The starting design was an antibody Fv, made of a heavy chain (HC) and a light chain (LC) variable domain, set against a carrier domain-containing protein from Bacteroidota. Every structure and binding outcome described here was computed, not measured.

Target sequence: MEQVKDKQFLLDYIKTEFLSNTEIEGFNEDTPLVSSRIMDSISTIQLVDFIEKEFEVEFFHHEVDQENLDSVNLMWEFIKSKKQ

Starting design: VH: EVQLVESGAEVKKPGASVKVSCKASGYTFTYYRMHWVRQAPGQRLEWMGWIRISYGKTKYSQKFQDRVTITRDTSASTAYMELSSLRSEDTAIYYCARYGFGFEYDEGGFIPILQMYWGQGTLVTVSS VL: QSALTQPASVSGSPGQSITISCTGTSSDVVDIDYVSWFQQHPGKAPKLMLYDVSKRPSGVSSRFSGSKSGNTASLTISGLQAEDEADYYCSSETRSLVLVFGGGTKLTVL

Modelled complex:
């Protein structure tokens, strides 16, 4: 059985890797992650590495910003835009 | 502090191969690409390729793709560039460079930044 | 043959301002909006001075500024100092993340 690399896969990674020691209720695809300071610069760099690796996309440096990374929904739209 | 330390100068004969190492410290080695750039005497900088350290994907310059191999050893925090079938025209200084983004929080909030750190360069001389 | 064209040399006197140009020859190869500038002193590795046309990395003097007009990016150095004498390269990335370098400009401070 093959791993489906979809929005839920990305959501689950973020929950496990960055939120596992928190009591965040209501975490969802629209939860702000960067602007809320839930993710810091190190965790953001780690997340970019995960996205590039698992979804086989490459960020230009200027694309690593809040507009692309502040929620799972934004990340997903970016990933889809790179795969066209 | 970020440091990239390259292996020592090499003297090679035409037709040989050279493998230059680049040991990284001061950052999480796997999070970034490593680039290789060379500069022949009196010439411009020439990009050779990059490797994405965490999973080993490479991209090579069309000029070098038949002769260059870029690898890494994550346990040693070291990237490698191997150039085969050397010619006198390959006499150059070979640089490794960490190209990567970073972030700072300052008075303007979240600030994405670009960073590029260079090794000291490795002189490779190819002569008969 | 480079997708980025620079003058071979420029000169200026201490305290003056100079400008070095970097012109893209094809927008399909490089995006002038994401030009970087490197300073290289003899025998040294290059140093990043600007990126994305006008952004300065931490630790780079505000005497270094950048702009663009049309398909040309420009590096301006104000208040020239002797240590500014170096080679200057513009660079950009292609859509496939290939780095492209201009031919370099030798700056002489007289």

Numbering runs sequentially along each chain, and residues without an HC or LC label belong to the target. The HC CDR3 loop laid F101 and F103 of the binder across a mostly nonpolar target patch formed by T44, I45, V48 and V64. Beside it, HC R33, HC R52 and HC K57 made salt bridges to the acidic D49, E52 and E58, while the LC met the stretch from E58 to H62. This design was the first baseline, meaning the best so far, on which each new design was built and against which it was judged.

## Design 1

The swaps were HC Y99D + HC F110H + LC E93Q. HC Y99 had no steady target contact, HC F110 rested on V34, and LC E93 grazed H61. Predicted affinity was far lower. The model could not place this variant reliably, so there were no new contacts to interpret and no way to single out one swap.

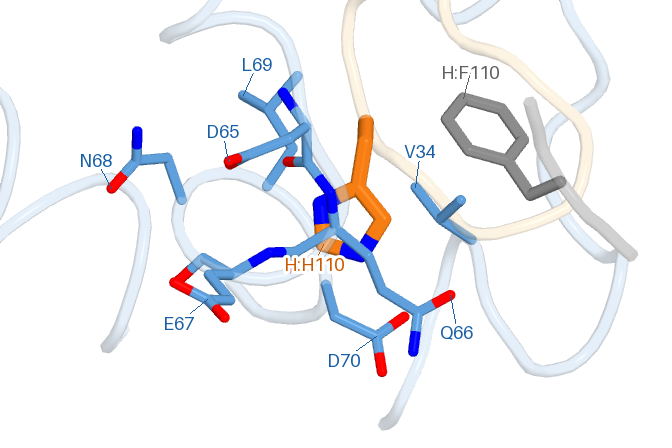
HC F110H overlaid on the earlier pose near V34 and Q66, with the old side chain gray, the new one orange and target residues blue. These views use one predicted model apiece and draw its polar contacts as dashes; some don't hold up in repeat predictions, and the text doesn't count them.

## Design 2

This design combined HC Y31W + HC Y99F + LC D52N. HC Y31 lay against I45 and hydrogen-bonded to Q46, HC Y99 made no lasting contact, and LC D52 both touched and hydrogen-bonded to H61. The modelled interaction got much weaker. The tryptophan spread onto I42 and D49 but lost the Q46 bond, while the asparagine kept only its hydrogen bond to H61. Covering more surface evidently did not offset the combined costs.

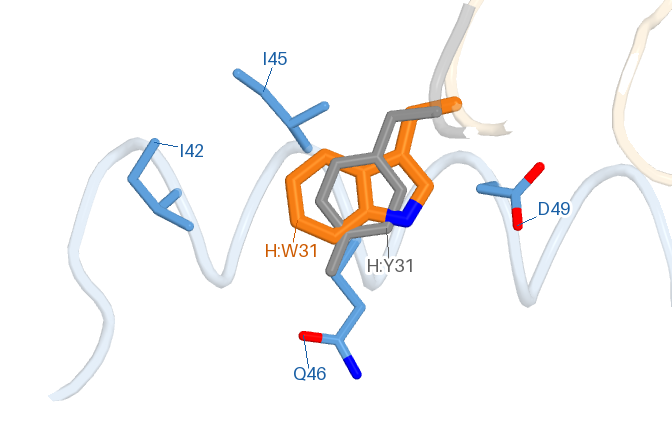
HC Y31W beside I42, I45, Q46 and D49.

## Design 3

LC L97N replaced a CDR3 leucine that leaned on E58 and F60. Predicted affinity stayed about the same, and the baseline stood. Asparagine reached the same residues, and new contacts elsewhere, including a hydrogen bond from HC R33 to the F59 backbone, brought no net gain. The position seemed not to need a hydrophobic side chain.

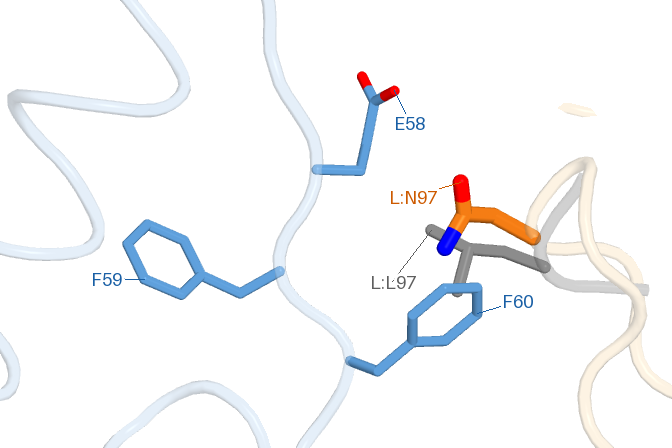
LC L97N near E58, F59 and F60.

## Design 4

Next came HC Y55H + HC F110L + LC L97M. The old residues touched E52 and K53, V34, and E58 and F60, respectively. The modelled interaction got stronger, and this design became the baseline.

HC H55 touched only K53, HC L110 kept V34 and added D40, and LC M97 retained both partners. LC E93 also settled against F60. Smaller or more flexible side chains may have fitted the edges of the site better, though no swap could be credited alone.

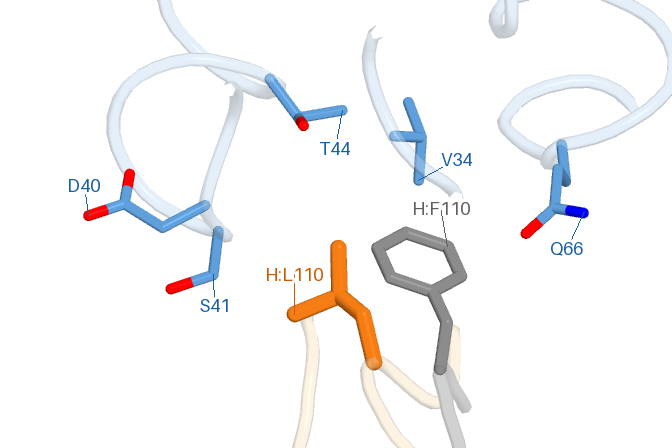
HC F110L with V34, D40, S41, T44 and Q66.

## Design 5

HC L114G removed a CDR3 side chain that sat against H61. By the model, this design was much less likely to bind. Glycine hardly reached H61, and farther away HC Y32 lost I45 and HC R52 lost its close packing with D49. The leucine probably both covered H61 and steadied the loop, which glycine would leave more flexible.

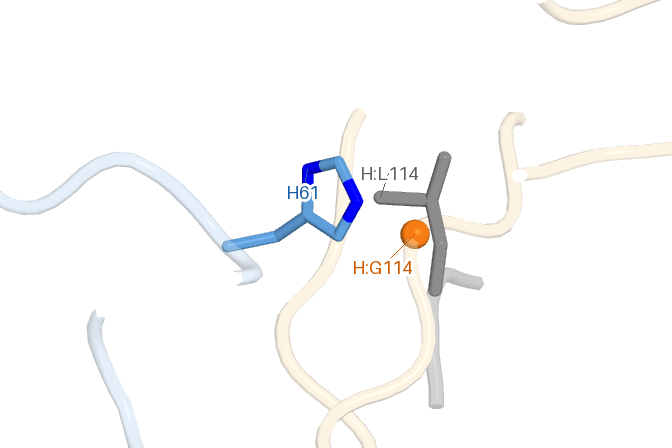
HC L114G next to H61.

## Design 6

HC Y31F took the hydroxyl off the CDR1 tyrosine that touched I45 and hydrogen-bonded to Q46. The swap was expected to make little difference and was not kept. Phenylalanine lost the bond but stayed against both residues and reached D49, suggesting that the ring mattered more than its hydroxyl.

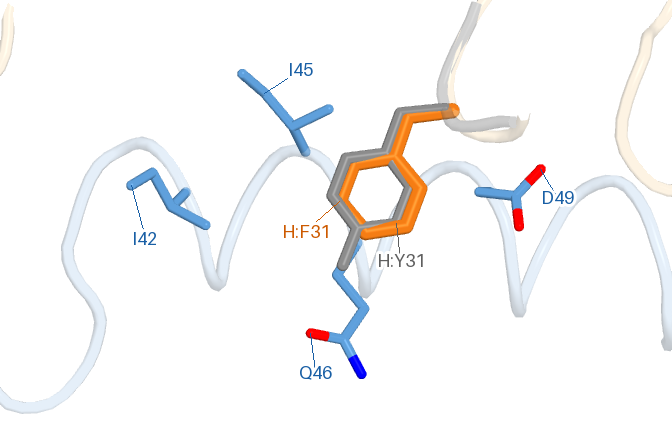
HC Y31F with I42, I45, Q46 and D49.

## Design 7

The swaps here were HC Y31F + HC Y32F + HC F101V. Both tyrosines touched I45, the first also bonding to Q46, and HC F101 spanned I45, V48, H61 and V64. Predicted affinity was lower. The new phenylalanines stayed on I45, but the shorter valine reached only H61 and V64. Thinner coverage of the nonpolar patch or the missing HC Y32 hydroxyl could have been responsible.

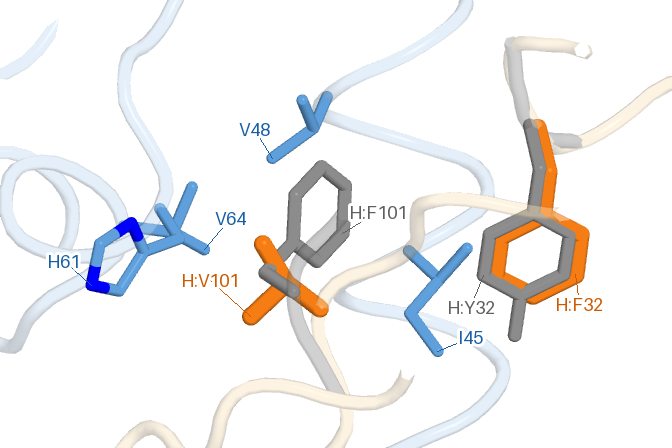
HC F101V and HC Y32F with I45, V48, H61 and V64.

## Design 8

LC M97I put a branched side chain where methionine lay against E58 and F60. The modelled interaction was essentially unchanged, so methionine stayed. Isoleucine kept both contacts, and LC E93 gained a hydrogen bond to H61. As in design 3, this position appeared tolerant.

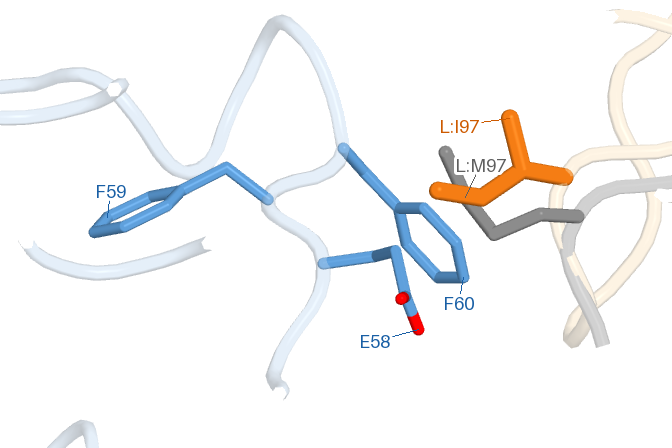
LC M97I beside E58, F59 and F60.

## Design 9

HC K57Q neutralized the CDR2 lysine that formed a salt bridge with E58. The swap was expected to hurt badly. Glutamine only brushed E58, and HC R52 also lost its contacts with D49, including the salt bridge. Glutamine can donate hydrogen bonds but has no charge, so the lysine's attraction to E58 probably helped hold the whole loop in place.

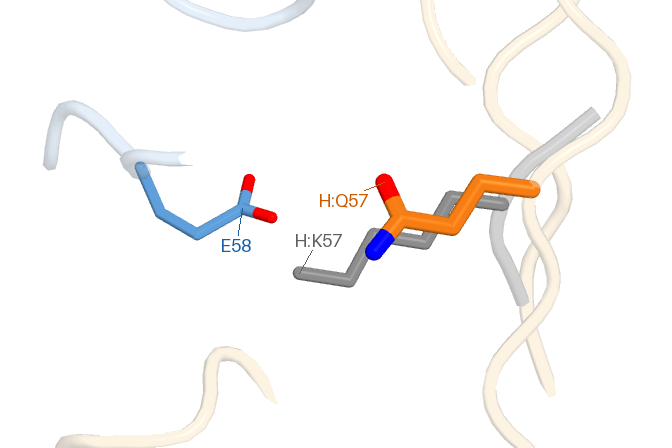
HC K57Q facing E58.

## Design 10

This design carried HC Y31F + HC F101V + LC R95K. HC Y31 touched I45 and Q46, HC F101 covered I45, V48, H61 and V64, and LC R95 skimmed F60. Predicted affinity hardly moved, and the baseline was retained.

The lysine remained at the margin, and valine again gave up I45 and V48. Since design 7 shared the first two swaps, its decline may have owed more to HC Y32F, unless LC R95K compensated here.

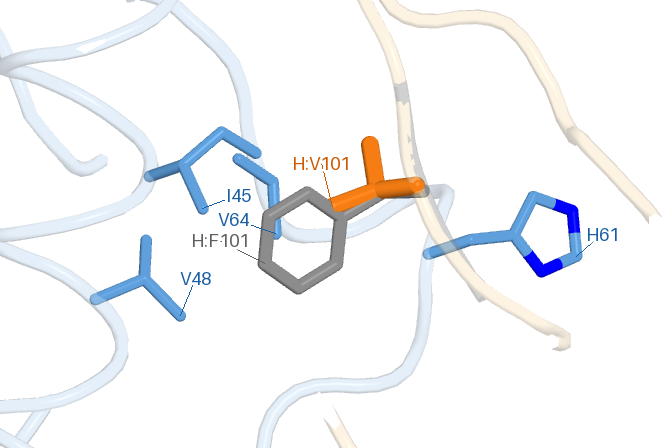
HC F101V with I45, V48, H61 and V64.

## Design 11

HC H55R replaced the CDR2 histidine resting on K53. The modelled interaction became far weaker. Arginine still lay against K53, while HC W50 lost its contact with E58 and HC R52 no longer fitted closely against D49. Repulsion between the two positive charges is a likely reason, and one that tyrosine and a mostly neutral histidine would avoid.

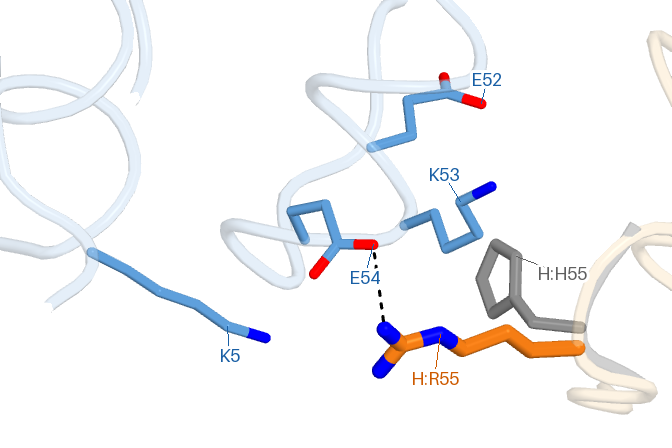
HC H55R near K5, E52, K53 and E54.

## Design 12

HC G108Q added a side chain at a CDR3 position with no steady target contact. The design was about as likely to bind as the baseline, by the model, and was set aside. Glutamine only just reached Q66, probably too lightly to matter.

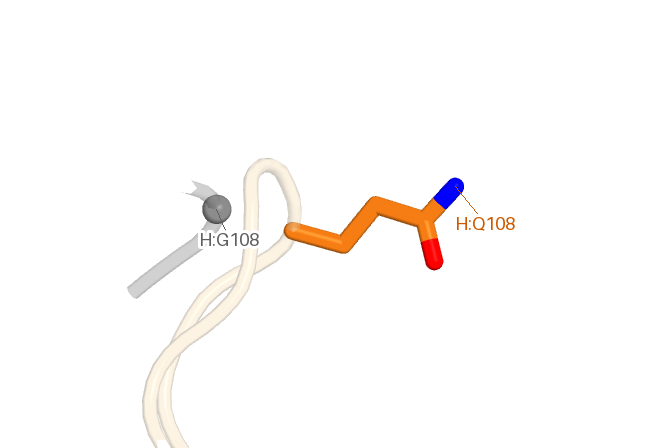
HC G108Q, with the old binder overlaid on the new pose and no target residue close enough to draw.

## Design 13

The swaps were HC R52Y + LC Y34N + LC D52Q. HC R52 formed salt bridges with D49 and E52, LC Y34 lay against H62, and LC D52 hydrogen-bonded to H61. Predicted affinity fell sharply, and no dependable pose emerged. Tyrosine cannot replace arginine's charge pairing, but both histidine contacts were altered too, so the cause remained unresolved.

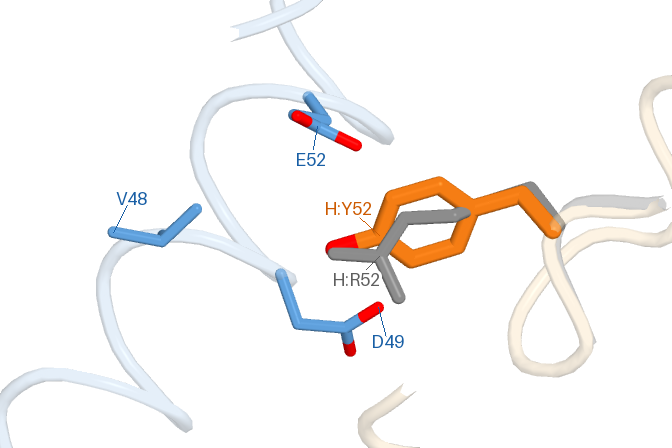
HC R52Y overlaid on the earlier pose beside V48, D49 and E52.

## Design 14

HC R33L put a hydrophobic residue in place of the CDR1 arginine paired with E52. The model made this design much less likely to bind. Leucine found no steady partner, HC R52 lost D49, and HC F101 slipped off I45, despite new LC contacts with F60 and H61. The arginine's salt bridge probably helped align the neighbouring contacts as well.

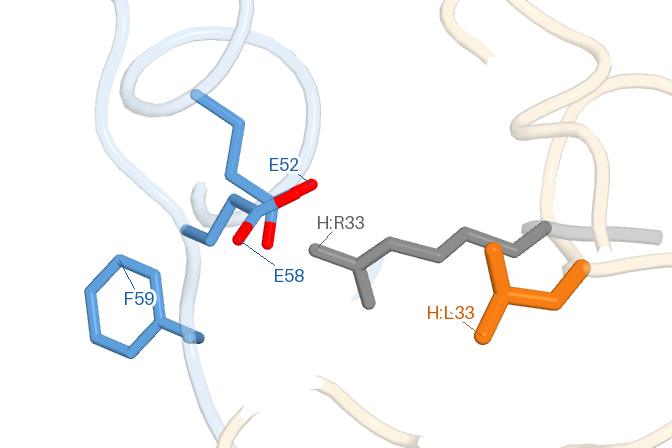
HC R33L with E52, E58 and F59.

## Design 15

This design combined HC R33K + HC R52K + LC D52H. Both arginines paired with E52, HC R52 also bridged to D49, and LC D52 hydrogen-bonded to H61. Together the swaps were expected to hurt greatly.

HC K33 switched to E58, HC K52 held only E52, and HC F101 lost I45. LC H52 kept the H61 bond and added H62. Arginine's broad guanidinium group may organize these acids in a way lysine cannot, although the LC swap could also have contributed.

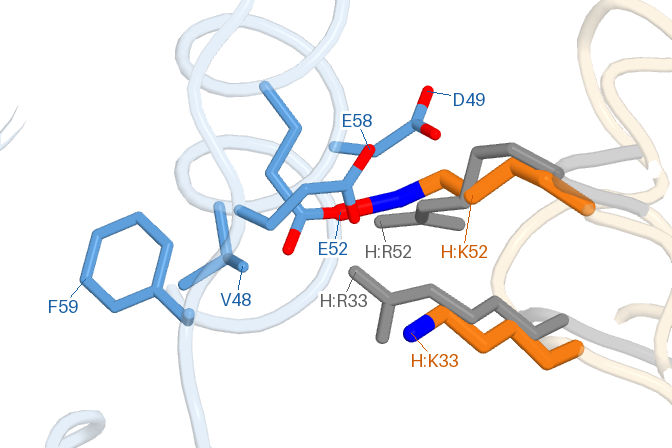
HC R52K and HC R33K with V48, D49, E52, E58 and F59.

## Design 16

HC F103I exchanged the CDR3 ring lying over S41, T44, I45 and V64 for a branched aliphatic side chain. Predicted affinity was higher, making this the new baseline. Isoleucine kept all those partners, while HC Y105 gained S41, and HC L110 gained D65 and a backbone hydrogen bond to Q66. The more compact residue probably let the rest of the loop settle closer.

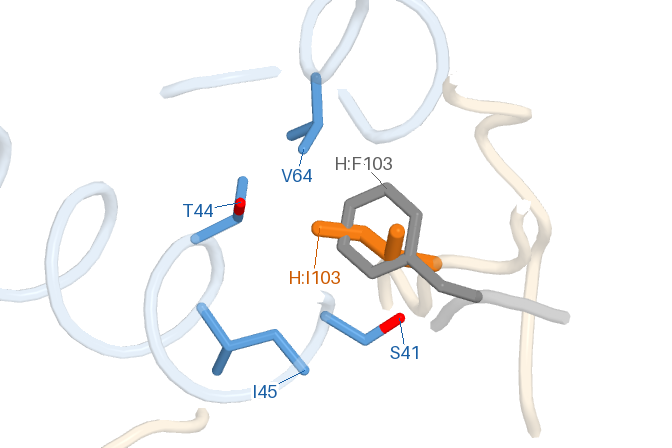
HC F103I against S41, T44, I45 and V64.

## Design 17

The swaps were HC Y31F + HC Y32F + HC I103F. All three old residues touched I45, with HC Y31 also bonding to Q46 and HC I103 covering S41, T44 and V64. The modelled interaction got weaker. The restored HC F103 missed I45, HC Y105 lost S41, and HC L110 lost D65. This fitted the idea that a ring crowds the loop, though HC Y32F may have added to the decline.

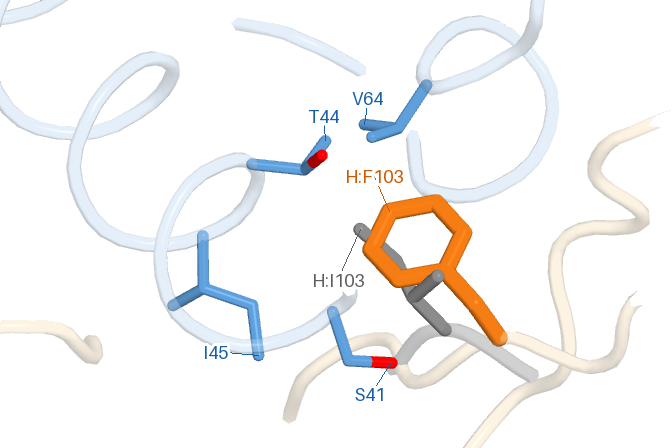
HC I103F with S41, T44, I45 and V64.

## Design 18

Here the swaps were HC I103L + HC D106N + LC D52E. HC I103 covered S41, T44, I45 and V64, HC D106 had no steady contact, and LC D52 hydrogen-bonded to H61. Predicted affinity was far lower, and the model found no trustworthy placement. Each swap looked conservative, and without contacts the loss could not be explained.

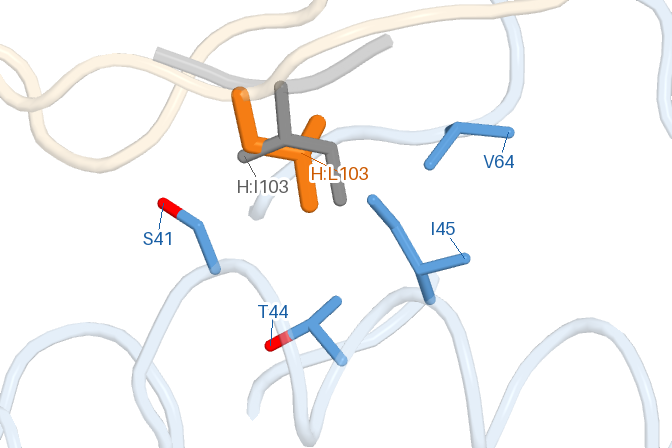
HC I103L with S41, T44, I45 and V64.

## What the predictions favor

The best overall was design 16, carrying HC Y55H + HC F103I + HC F110L + LC L97M. Its predicted affinity was far higher than the starting design's, and its interface was modelled with confidence.

Final design: VH: EVQLVESGAEVKKPGASVKVSCKASGYTFTYYRMHWVRQAPGQRLEWMGWIRISHGKTKYSQKFQDRVTITRDTSASTAYMELSSLRSEDTAIYYCARYGFGIEYDEGGLIPILQMYWGQGTLVTVSS VL: QSALTQPASVSGSPGQSITISCTGTSSDVVDIDYVSWFQQHPGKAPKLMLYDVSKRPSGVSSRFSGSKSGNTASLTISGLQAEDEADYYCSSETRSMVLVFGGGTKLTVL

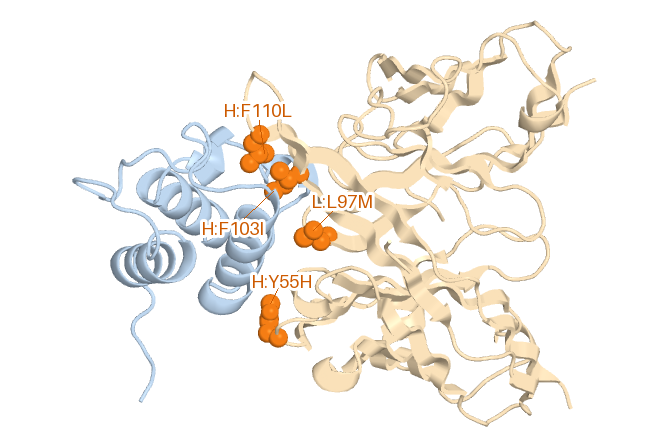
The whole final complex, with the target pale blue, the binder pale orange and the side chains that differ from the start as orange spheres.

The predictions favor positive charge facing D49, E52 and E58. Arginine at HC 33 and lysine at HC 57 have the clearest support, since replacing either alone was very costly. Arginine at HC 52 also looks worth keeping, though it was only changed alongside other swaps. Positive charge is best avoided at HC 55, which faces K53 and suits histidine.

Over T44, I45 and V64, the predictions favor compact hydrophobic packing, with isoleucine preferred to phenylalanine at HC 103. Near H61, they favor leucine over glycine at HC 114. More tentatively, they support keeping LC D52 and HC Y32, because every design that altered either fared worse, always with other swaps present. HC 31 accepts tyrosine or phenylalanine, and LC 97 and HC 108 offer some freedom. Above all, the model favors preserving the salt bridges while letting the HC CDR3 loop lie close to the target.